# Designing an antibody against a fungal acylphosphatase

The target is an acylphosphatase from the fungal family Pyronemataceae, and the binder is an antibody Fv.

Target sequence: MVSALKRIHFTAHGGIVQGVYFRVHTVKAAEQLQLTGWVRNLPSGTAVEGEAQGPEDRLKEFLKAVDKGPPGSHVVRLDQKAIPLKESEEGFRKVKSYEQPPV

Starting design: VH: EVKLEESGGGLVQPGGSMKLSCATSGFTFSYFAMDWVRQSPEKGLEWVAEIFVSPLVTATYYAESVKGRFTISRDDSKRRVYLQMNTLRAEDTGIYYCTGIQMAKGYIEYWGQGTLVTVSA VL: DVVMTQTPLSLPVSLGNQASISCRSSQSLLDSANNYYLHWYLQKPGQSPKLLIYKASNRASGVPDRFSGSGSGTDFTLKISRVEAEDLGVYFCSQTLERPFTFGSGTKLEIK

Computed backbone of the complex, before any changes:
Amino acid sequence: MVSALKRIHFTAHGGIVQGVYFRVHTVKAAEQLQLTGWVRNLPSGTAVEGEAQGPEDRLKEFLKAVDKGPPGSHVVRLDQKAIPLKESEEGFRKVKSYEQPPV
Amino acid sequence: EVKLEESGGGLVQPGGSMKLSCATSGFTFSYFAMDWVRQSPEKGLEWVAEIFVSPLVTATYYAESVKGRFTISRDDSKRRVYLQMNTLRAEDTGIYYCTGIQMAKGYIEYWGQGTLVTVSA
Amino acid sequence: DVVMTQTPLSLPVSLGNQASISCRSSQSLLDSANNYYLHWYLQKPGQSPKLLIYKASNRASGVPDRFSGSGSGTDFTLKISRVEAEDLGVYFCSQTLERPFTFGSGTKLEIK
């Protein structure tokens, strides 16, 4: 069975989910799974959000990795919702909290 | 007591190789990203390399000046960090510090005493 | 790369007087919730650097309260309210918001 291409918006609520290493962990997990998208710390400092696109089975593994996070993090809730696919997206990147996410 | 202890420095000719080691104790090693930072009179403090491990991820990063020549590694069972340095150049001369960053905090919290690497003909 | 510019490079000061060291970054070091990834280190003569201030304004454990950090965005200051002989050394600012992690060139604190 071929996994369908999906795009999701996700939000990981902490505990402890902010900081440079949570986003770097998220970027590296997405790269390993060949997903495209972005991640940022929300300005409140209590959550991380992003978008990820790729095969549904890889998105499931990605969300497991986000839920676990790097050592010392604590994700208390991981929300997700389906969103429309984006064309011509390359890579997975960090976005600054005060910066508008890629369109 | 936190302890980071570098070894393996010394004198080496340009083009040569050297492997640095860092023994660590007194902190939960798996919670830390481990970095090498070097210091020279000409360039001051210069970040060299980093390695961290998390679920699905072993991540390494290198300063542009050392990419392709240096390899950072770690052995979590022994709580040790290594820096393999190949094709050494005179500008690699300096004191090399093993450093620790607790990933939840994101700043260099611990520094070793340093080991001197001299690259000279 | 984030460029860190420290001034002054040398700071002679009389014992008991205030010292002030500036660090400027080429881009904002703000992440979220007032987390500025700007840190200060002191390297005493013959020693390795030691953490002094983390995230702009937080003193590391064991650091006397005569040391204070402040600033936001791209402009940061380390102040020593009453300089003591044990404060001699080179002060470095550092950022860990983006790789490569970068350091200022250092400020040598000297007793005049």

Numbering is sequential along each chain. The site spans a helical face of the target, including Y21, V24, H25 and K28, with neighboring loops and strands. All structures and effects on binding here are computed, not measured. Each variant is built on and compared with the reference, the best design so far.

## 1. Heavy D35Q

Heavy D35, in CDR-H1, grazes target Y21. What does a longer, neutral side chain do here?

Result: The modelled interaction gets weaker. Glutamine makes the same marginal contact, so the contacts do not explain the loss.

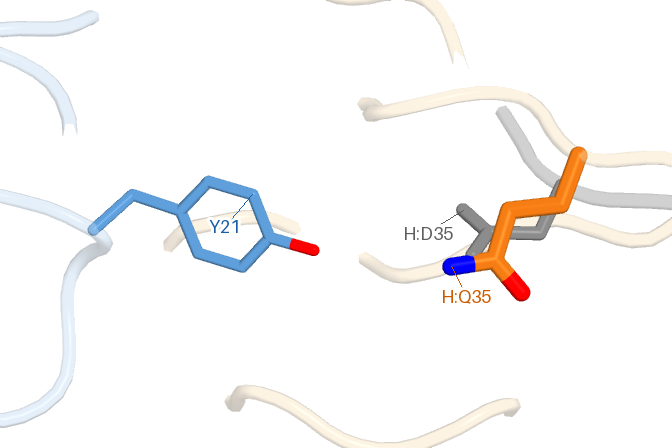
Heavy D35Q near target Y21, with the old side chain gray, the new one orange and target residues blue. These views use one predicted model apiece and draw its polar contacts as dashes; the description keeps to bonds found in a majority of the models.

## 2. Heavy M103L / light Y37W

Heavy M103, in CDR-H3, lies against target Y21 and P71, while light Y37, in CDR-L1, meets V20. Can other hydrophobic shapes serve?

Result: The variant is predicted to bind far worse, with no reliable pose. Branched leucine or bulky tryptophan may fit poorly, but their effects cannot be separated.

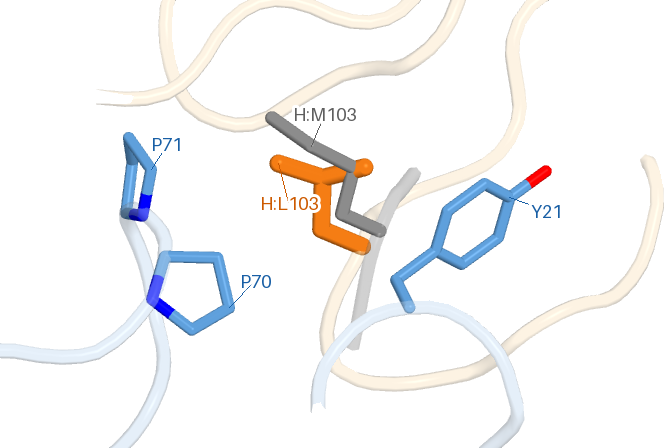
Heavy M103L with target Y21, P70 and P71.

## 3. Light A33N/N34D

In CDR-L1, light A33 forms a backbone hydrogen bond with target P43, and light N34 has no stable contact. How do another amide and a negative charge fare?

Result: The pair is computed to be favorable and becomes the reference. Light N33 brushes target Q18, P43, S44 and G45, light D34 makes no lasting contact, and light S32 now rests against N41. The loop may settle better, through either mutation.

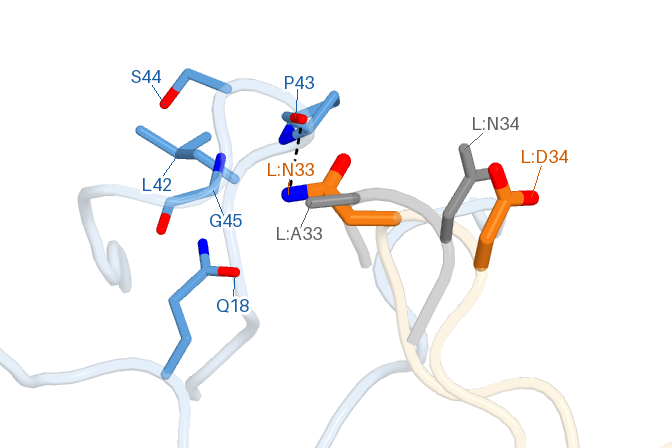
Light A33N/N34D with target Q18, L42, P43, S44 and G45.

## 4. Heavy A33V/F52Y

Heavy A33 and F52 both touch target Y21, and F52, in CDR-H2, also covers V24. What follows from enlarging both?

Result: The modelled interaction gets much weaker. Heavy V33 still meets Y21, but heavy Y52 shifts to P70 and hydrogen-bonds to H25, contacts that heavy S54 loses. The new bond apparently just replaces an old one while the ring leaves Y21 and V24; either mutation could be responsible.

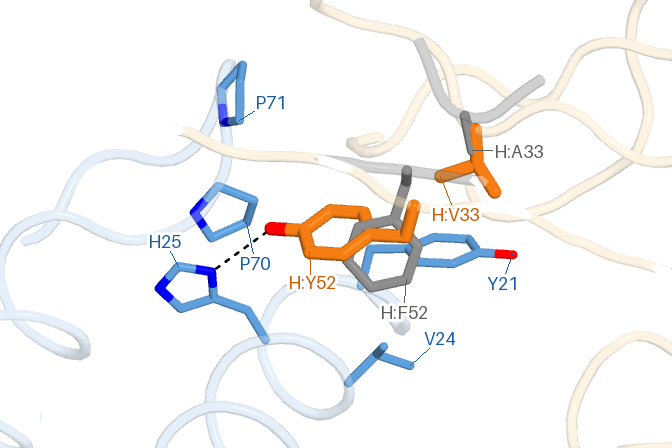
Heavy A33V/F52Y with target Y21, V24, H25, P70 and P71.

## 5. Heavy S30G

Heavy S30, in CDR-H1, only skims target P71. Does its side chain matter?

Result: The variant is far less likely to bind, by the model, and has no dependable pose. So slight a contact does not explain this; glycine may loosen the loop.

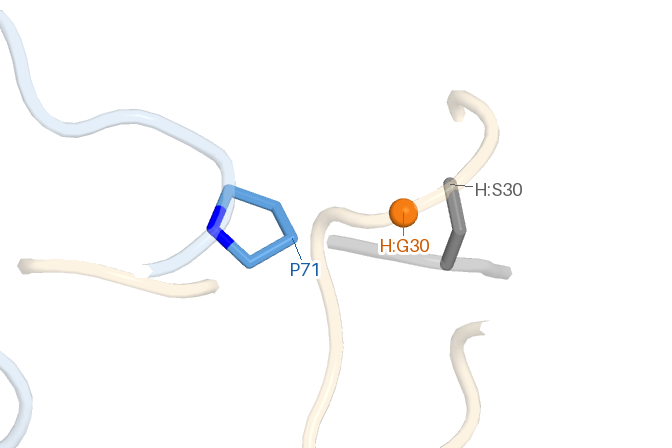
Heavy S30G laid onto the earlier design's pose, with target P71.

## 6. Light Y37V/R99A

Light Y37 leans on target V20, and light R99, in CDR-L3, now hydrogen-bonds to Y21. What happens when both shrink?

Result: The pair is predicted to be strongly deleterious, and no convincing pose emerges. Losing the aromatic surface, the hydrogen-bond donor or both could be the cause.

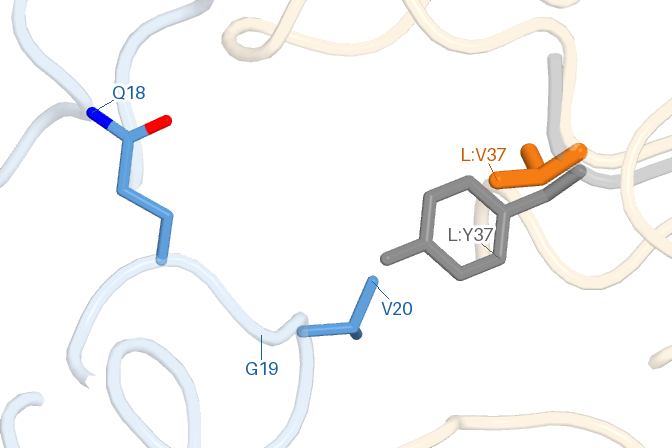
Light Y37V laid onto the earlier design's pose, with target Q18, G19 and V20.

## 7. Heavy Y31N

Heavy Y31, in CDR-H1, sits against target P71. How does a small amide compare with the ring?

Result: The modelled interaction gets stronger, making this the reference. Heavy N31 keeps the P71 contact. Heavy L56 gains K64, heavy V57 trades K28 for H25, and heavy P55 and A104 leave H25 and G72, respectively. The smaller residue may let the heavy loops seat better.

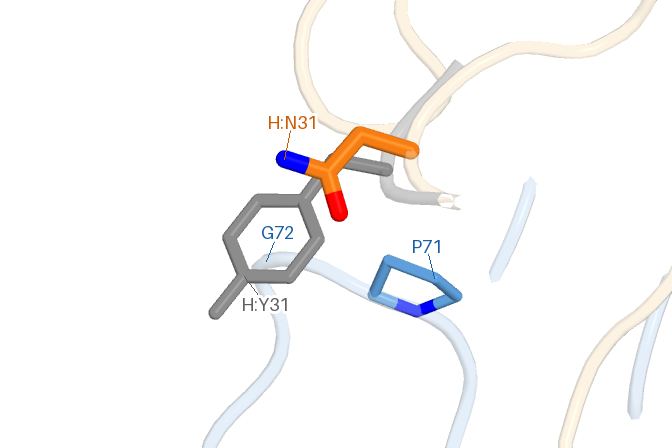
Heavy Y31N with target P71 and G72.

## 8. Light N33P

Light N33 hydrogen-bonds to target Q18 in the current reference. What does proline, which cannot donate such a bond, do?

Result: The mutation is predicted to be neutral, and the reference stays. Proline grazes P43, and light S32 loses its hydrogen bond to N41. These bonds may contribute little, or a stiffer loop may compensate.

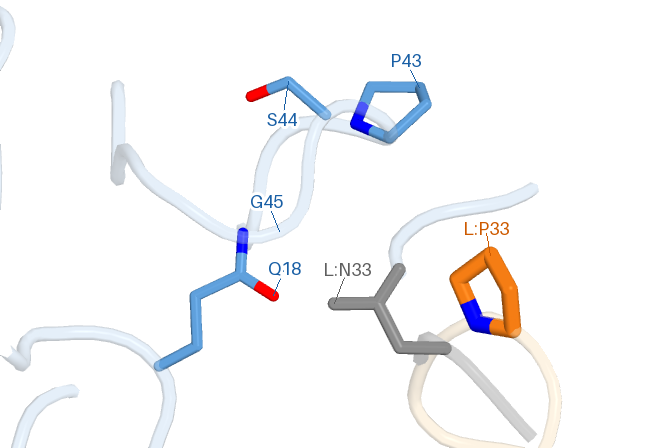
Light N33P with target Q18, P43, S44 and G45.

## 9. Heavy G106H / light L30Y

Heavy G106, in CDR-H3, lightly touches target V20 and Y21; light L30, in CDR-L1, has no consistent partner. What comes of adding rings?

Result: The variant is predicted to bind worse. Histidine lies against Y21, tyrosine brushes target Y98, and light D31 gains a hydrogen bond to N41. However, light Y37 loses V20, perhaps through crowding by either ring.

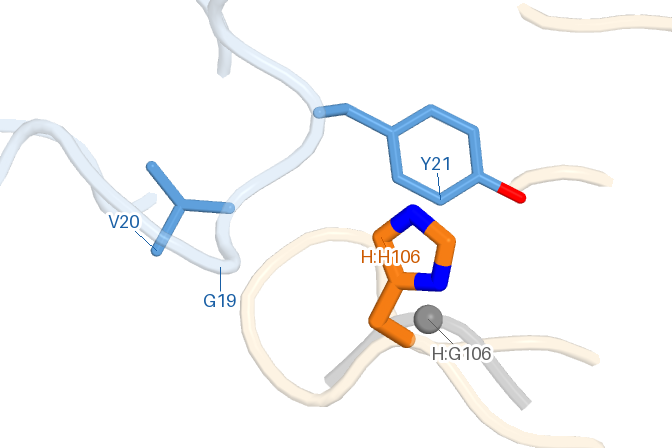
Heavy G106H with target G19, V20 and Y21.

## 10. Heavy N31G/A59V

Heavy N31 contacts target P71, and heavy A59, in CDR-H2, contacts K28. What if one shrinks and the other grows?

Result: The pair is computed to be highly unfavorable. Glycine hardly reaches P71, while valine keeps K28. Nearby contacts rearrange, with heavy S54 losing P70, L56 losing K64 and V57 losing H25, despite gains elsewhere. Either a looser CDR-H1 or a crowded CDR-H2 could explain it.

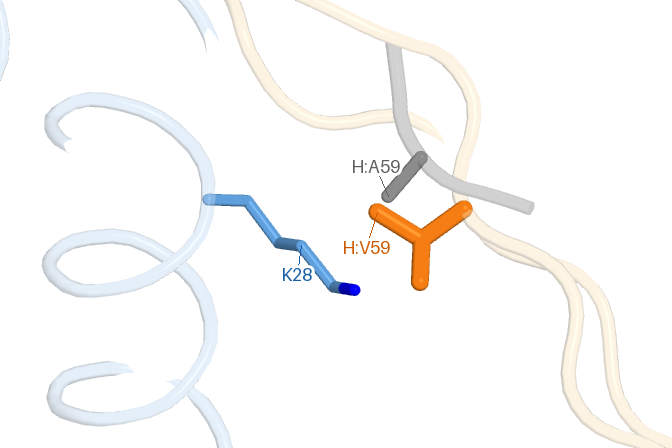
Heavy A59V with target K28.

## 11. Heavy T58L / light Y37R

The backbone of heavy T58, in CDR-H2, hydrogen-bonds to target Q32, and light Y37 covers V20. How are leucine and arginine received?

Result: Predicted binding is far worse. The backbone bond survives, but arginine leaves V20 and only skims G19, and light D31 loses its salt bridge to R23. Positive charge may suit this patch poorly, although leucine could contribute too.

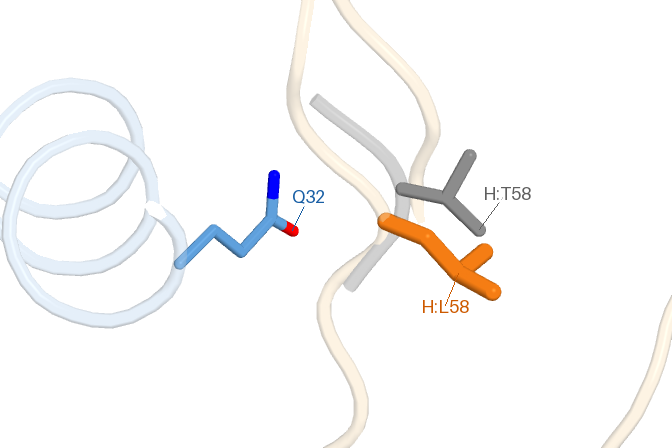
Heavy T58L with target Q32.

## 12. Heavy F52M / light E98P

Heavy F52 nestles against target Y21, V24 and H25, while light E98, in CDR-L3, grazes K94 and K96. Can methionine and proline stand in?

Result: By the model, binding becomes far less likely, with no trustworthy pose. Methionine lacks the flat ring, and proline removes a charge and constrains the backbone; either might be costly.

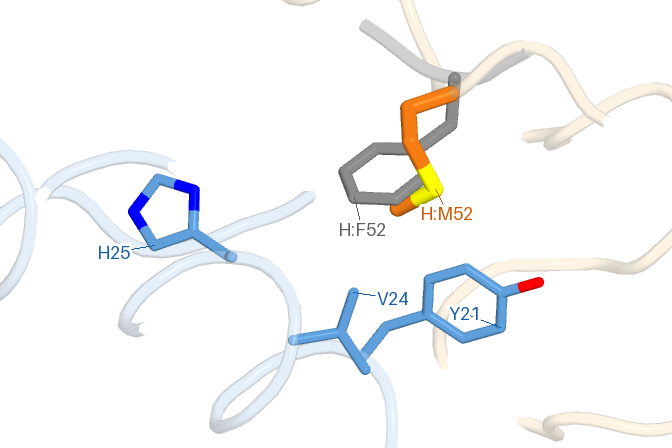
Heavy F52M laid onto the earlier design's pose, with target Y21, V24 and H25.

## 13. Heavy E50I

Heavy E50, in CDR-H2, both lies against target Y21 and hydrogen-bonds to it. How does a purely hydrophobic residue compare?

Result: The mutation is predicted to be strongly deleterious, leaving no well-defined pose. Isoleucine cannot accept a hydrogen bond, so the tyrosine hydroxyl probably loses an important partner.

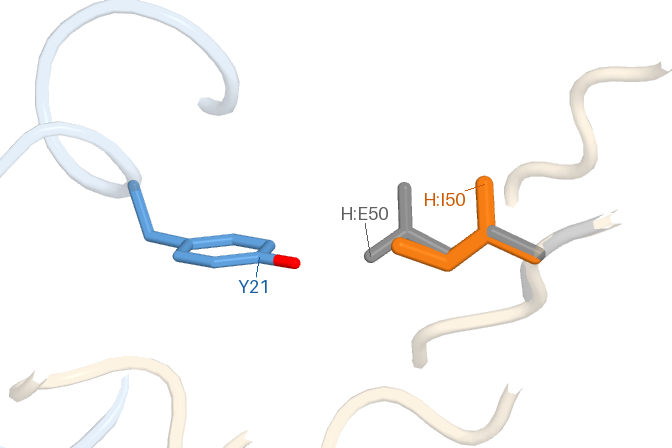
Heavy E50I laid onto the earlier design's pose, with target Y21.

## 14. Heavy I101L / light D31K

Heavy I101, in CDR-H3, touches target Y21, and light D31 forms a salt bridge with R23. What do an isomer swap and a charge reversal bring?

Result: The modelled interaction gets much weaker. Leucine still meets Y21, but lysine places a positive charge beside R23. Repulsion is the likelier cause, though it is not tested alone.

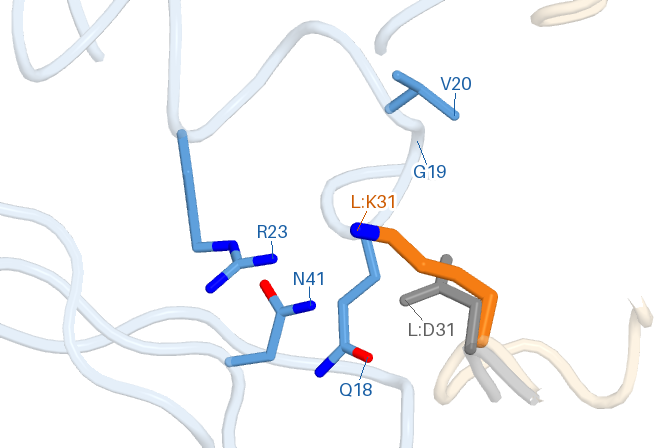
Light D31K with target Q18, G19, V20, R23 and N41, the old binder laid onto the new pose.

## 15. Light Y36N

Light Y36, in CDR-L1, has no persistent target contact. Does replacing its ring matter?

Result: Predicted binding is about the same, and the reference stays. Asparagine also makes no stable contact, consistent with a position outside the interface.

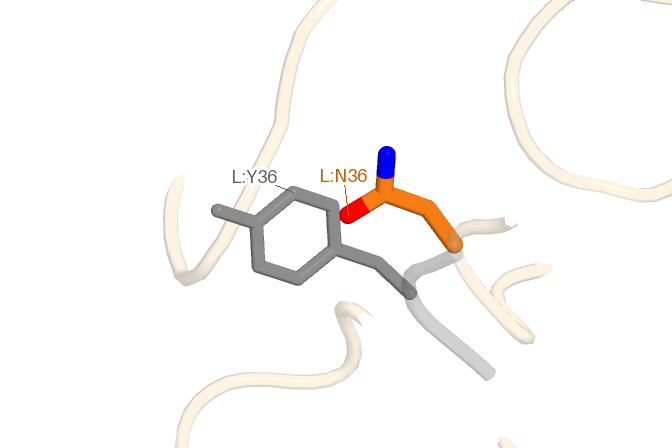
Light Y36N, with no target residue close enough to draw.

## 16. Light N35T/E98D

Light N35, in CDR-L1, has no lasting contact, and light E98 brushes target K94 and K96. What do threonine and a shorter acid do?

Result: The variant is predicted to bind better and becomes the reference. Light D98 forms a salt bridge with K96, while light T35 has no stable partner. The shorter acid may position its charge better, but an indirect role for threonine remains possible.

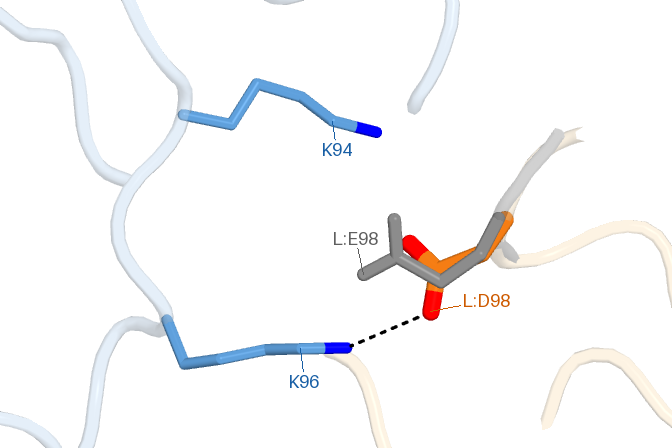
Light E98D with target K94 and K96.

## What this target wants

The best design carries heavy Y31N and light A33N/N34D/N35T/E98D. It is predicted to bind far better than the start, with a confidently modelled interface.

Final design: VH: EVKLEESGGGLVQPGGSMKLSCATSGFTFSNFAMDWVRQSPEKGLEWVAEIFVSPLVTATYYAESVKGRFTISRDDSKRRVYLQMNTLRAEDTGIYYCTGIQMAKGYIEYWGQGTLVTVSA VL: DVVMTQTPLSLPVSLGNQASISCRSSQSLLDSNDTYYLHWYLQKPGQSPKLLIYKASNRASGVPDRFSGSGSGTDFTLKISRVEAEDLGVYFCSQTLDRPFTFGSGTKLEIK

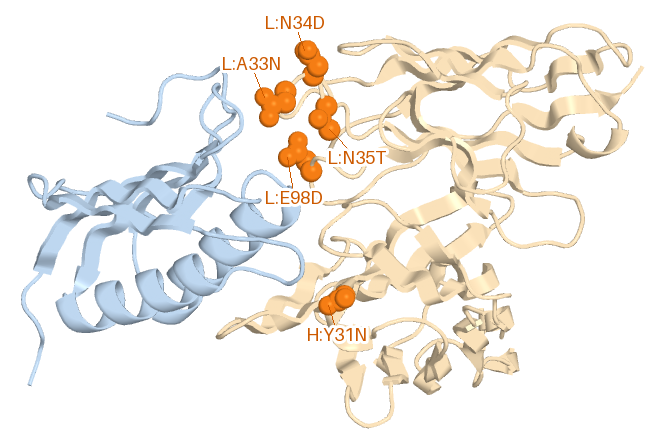
The final complex, with the target pale blue, the binder pale orange and side chains that differ from the start as orange spheres.

The predictions favor surrounding target Y21 with hydrogen-bond partners, heavy E50 and light R99, and nonpolar surfaces, heavy A33, F52, I101 and M103. CDR-H2 follows the helix, with heavy S54 bonding to H25 and the backbone at heavy 56 and 58 bonding to Q32. At the edges, the model favors asparagine at heavy 31 against P71, tyrosine at light 37 against V20, and aspartates at light 31 and 98 facing R23 and K96. Light 33 and 36 tolerate some change.

The predictions argue against glycine at heavy 30, glutamine at heavy 35 and removing the acid at heavy 50. Less certainly, because the evidence comes from paired mutations, they discourage positive charge near target R23, extra bulk around target Y21, and replacing heavy F52 or light Y37.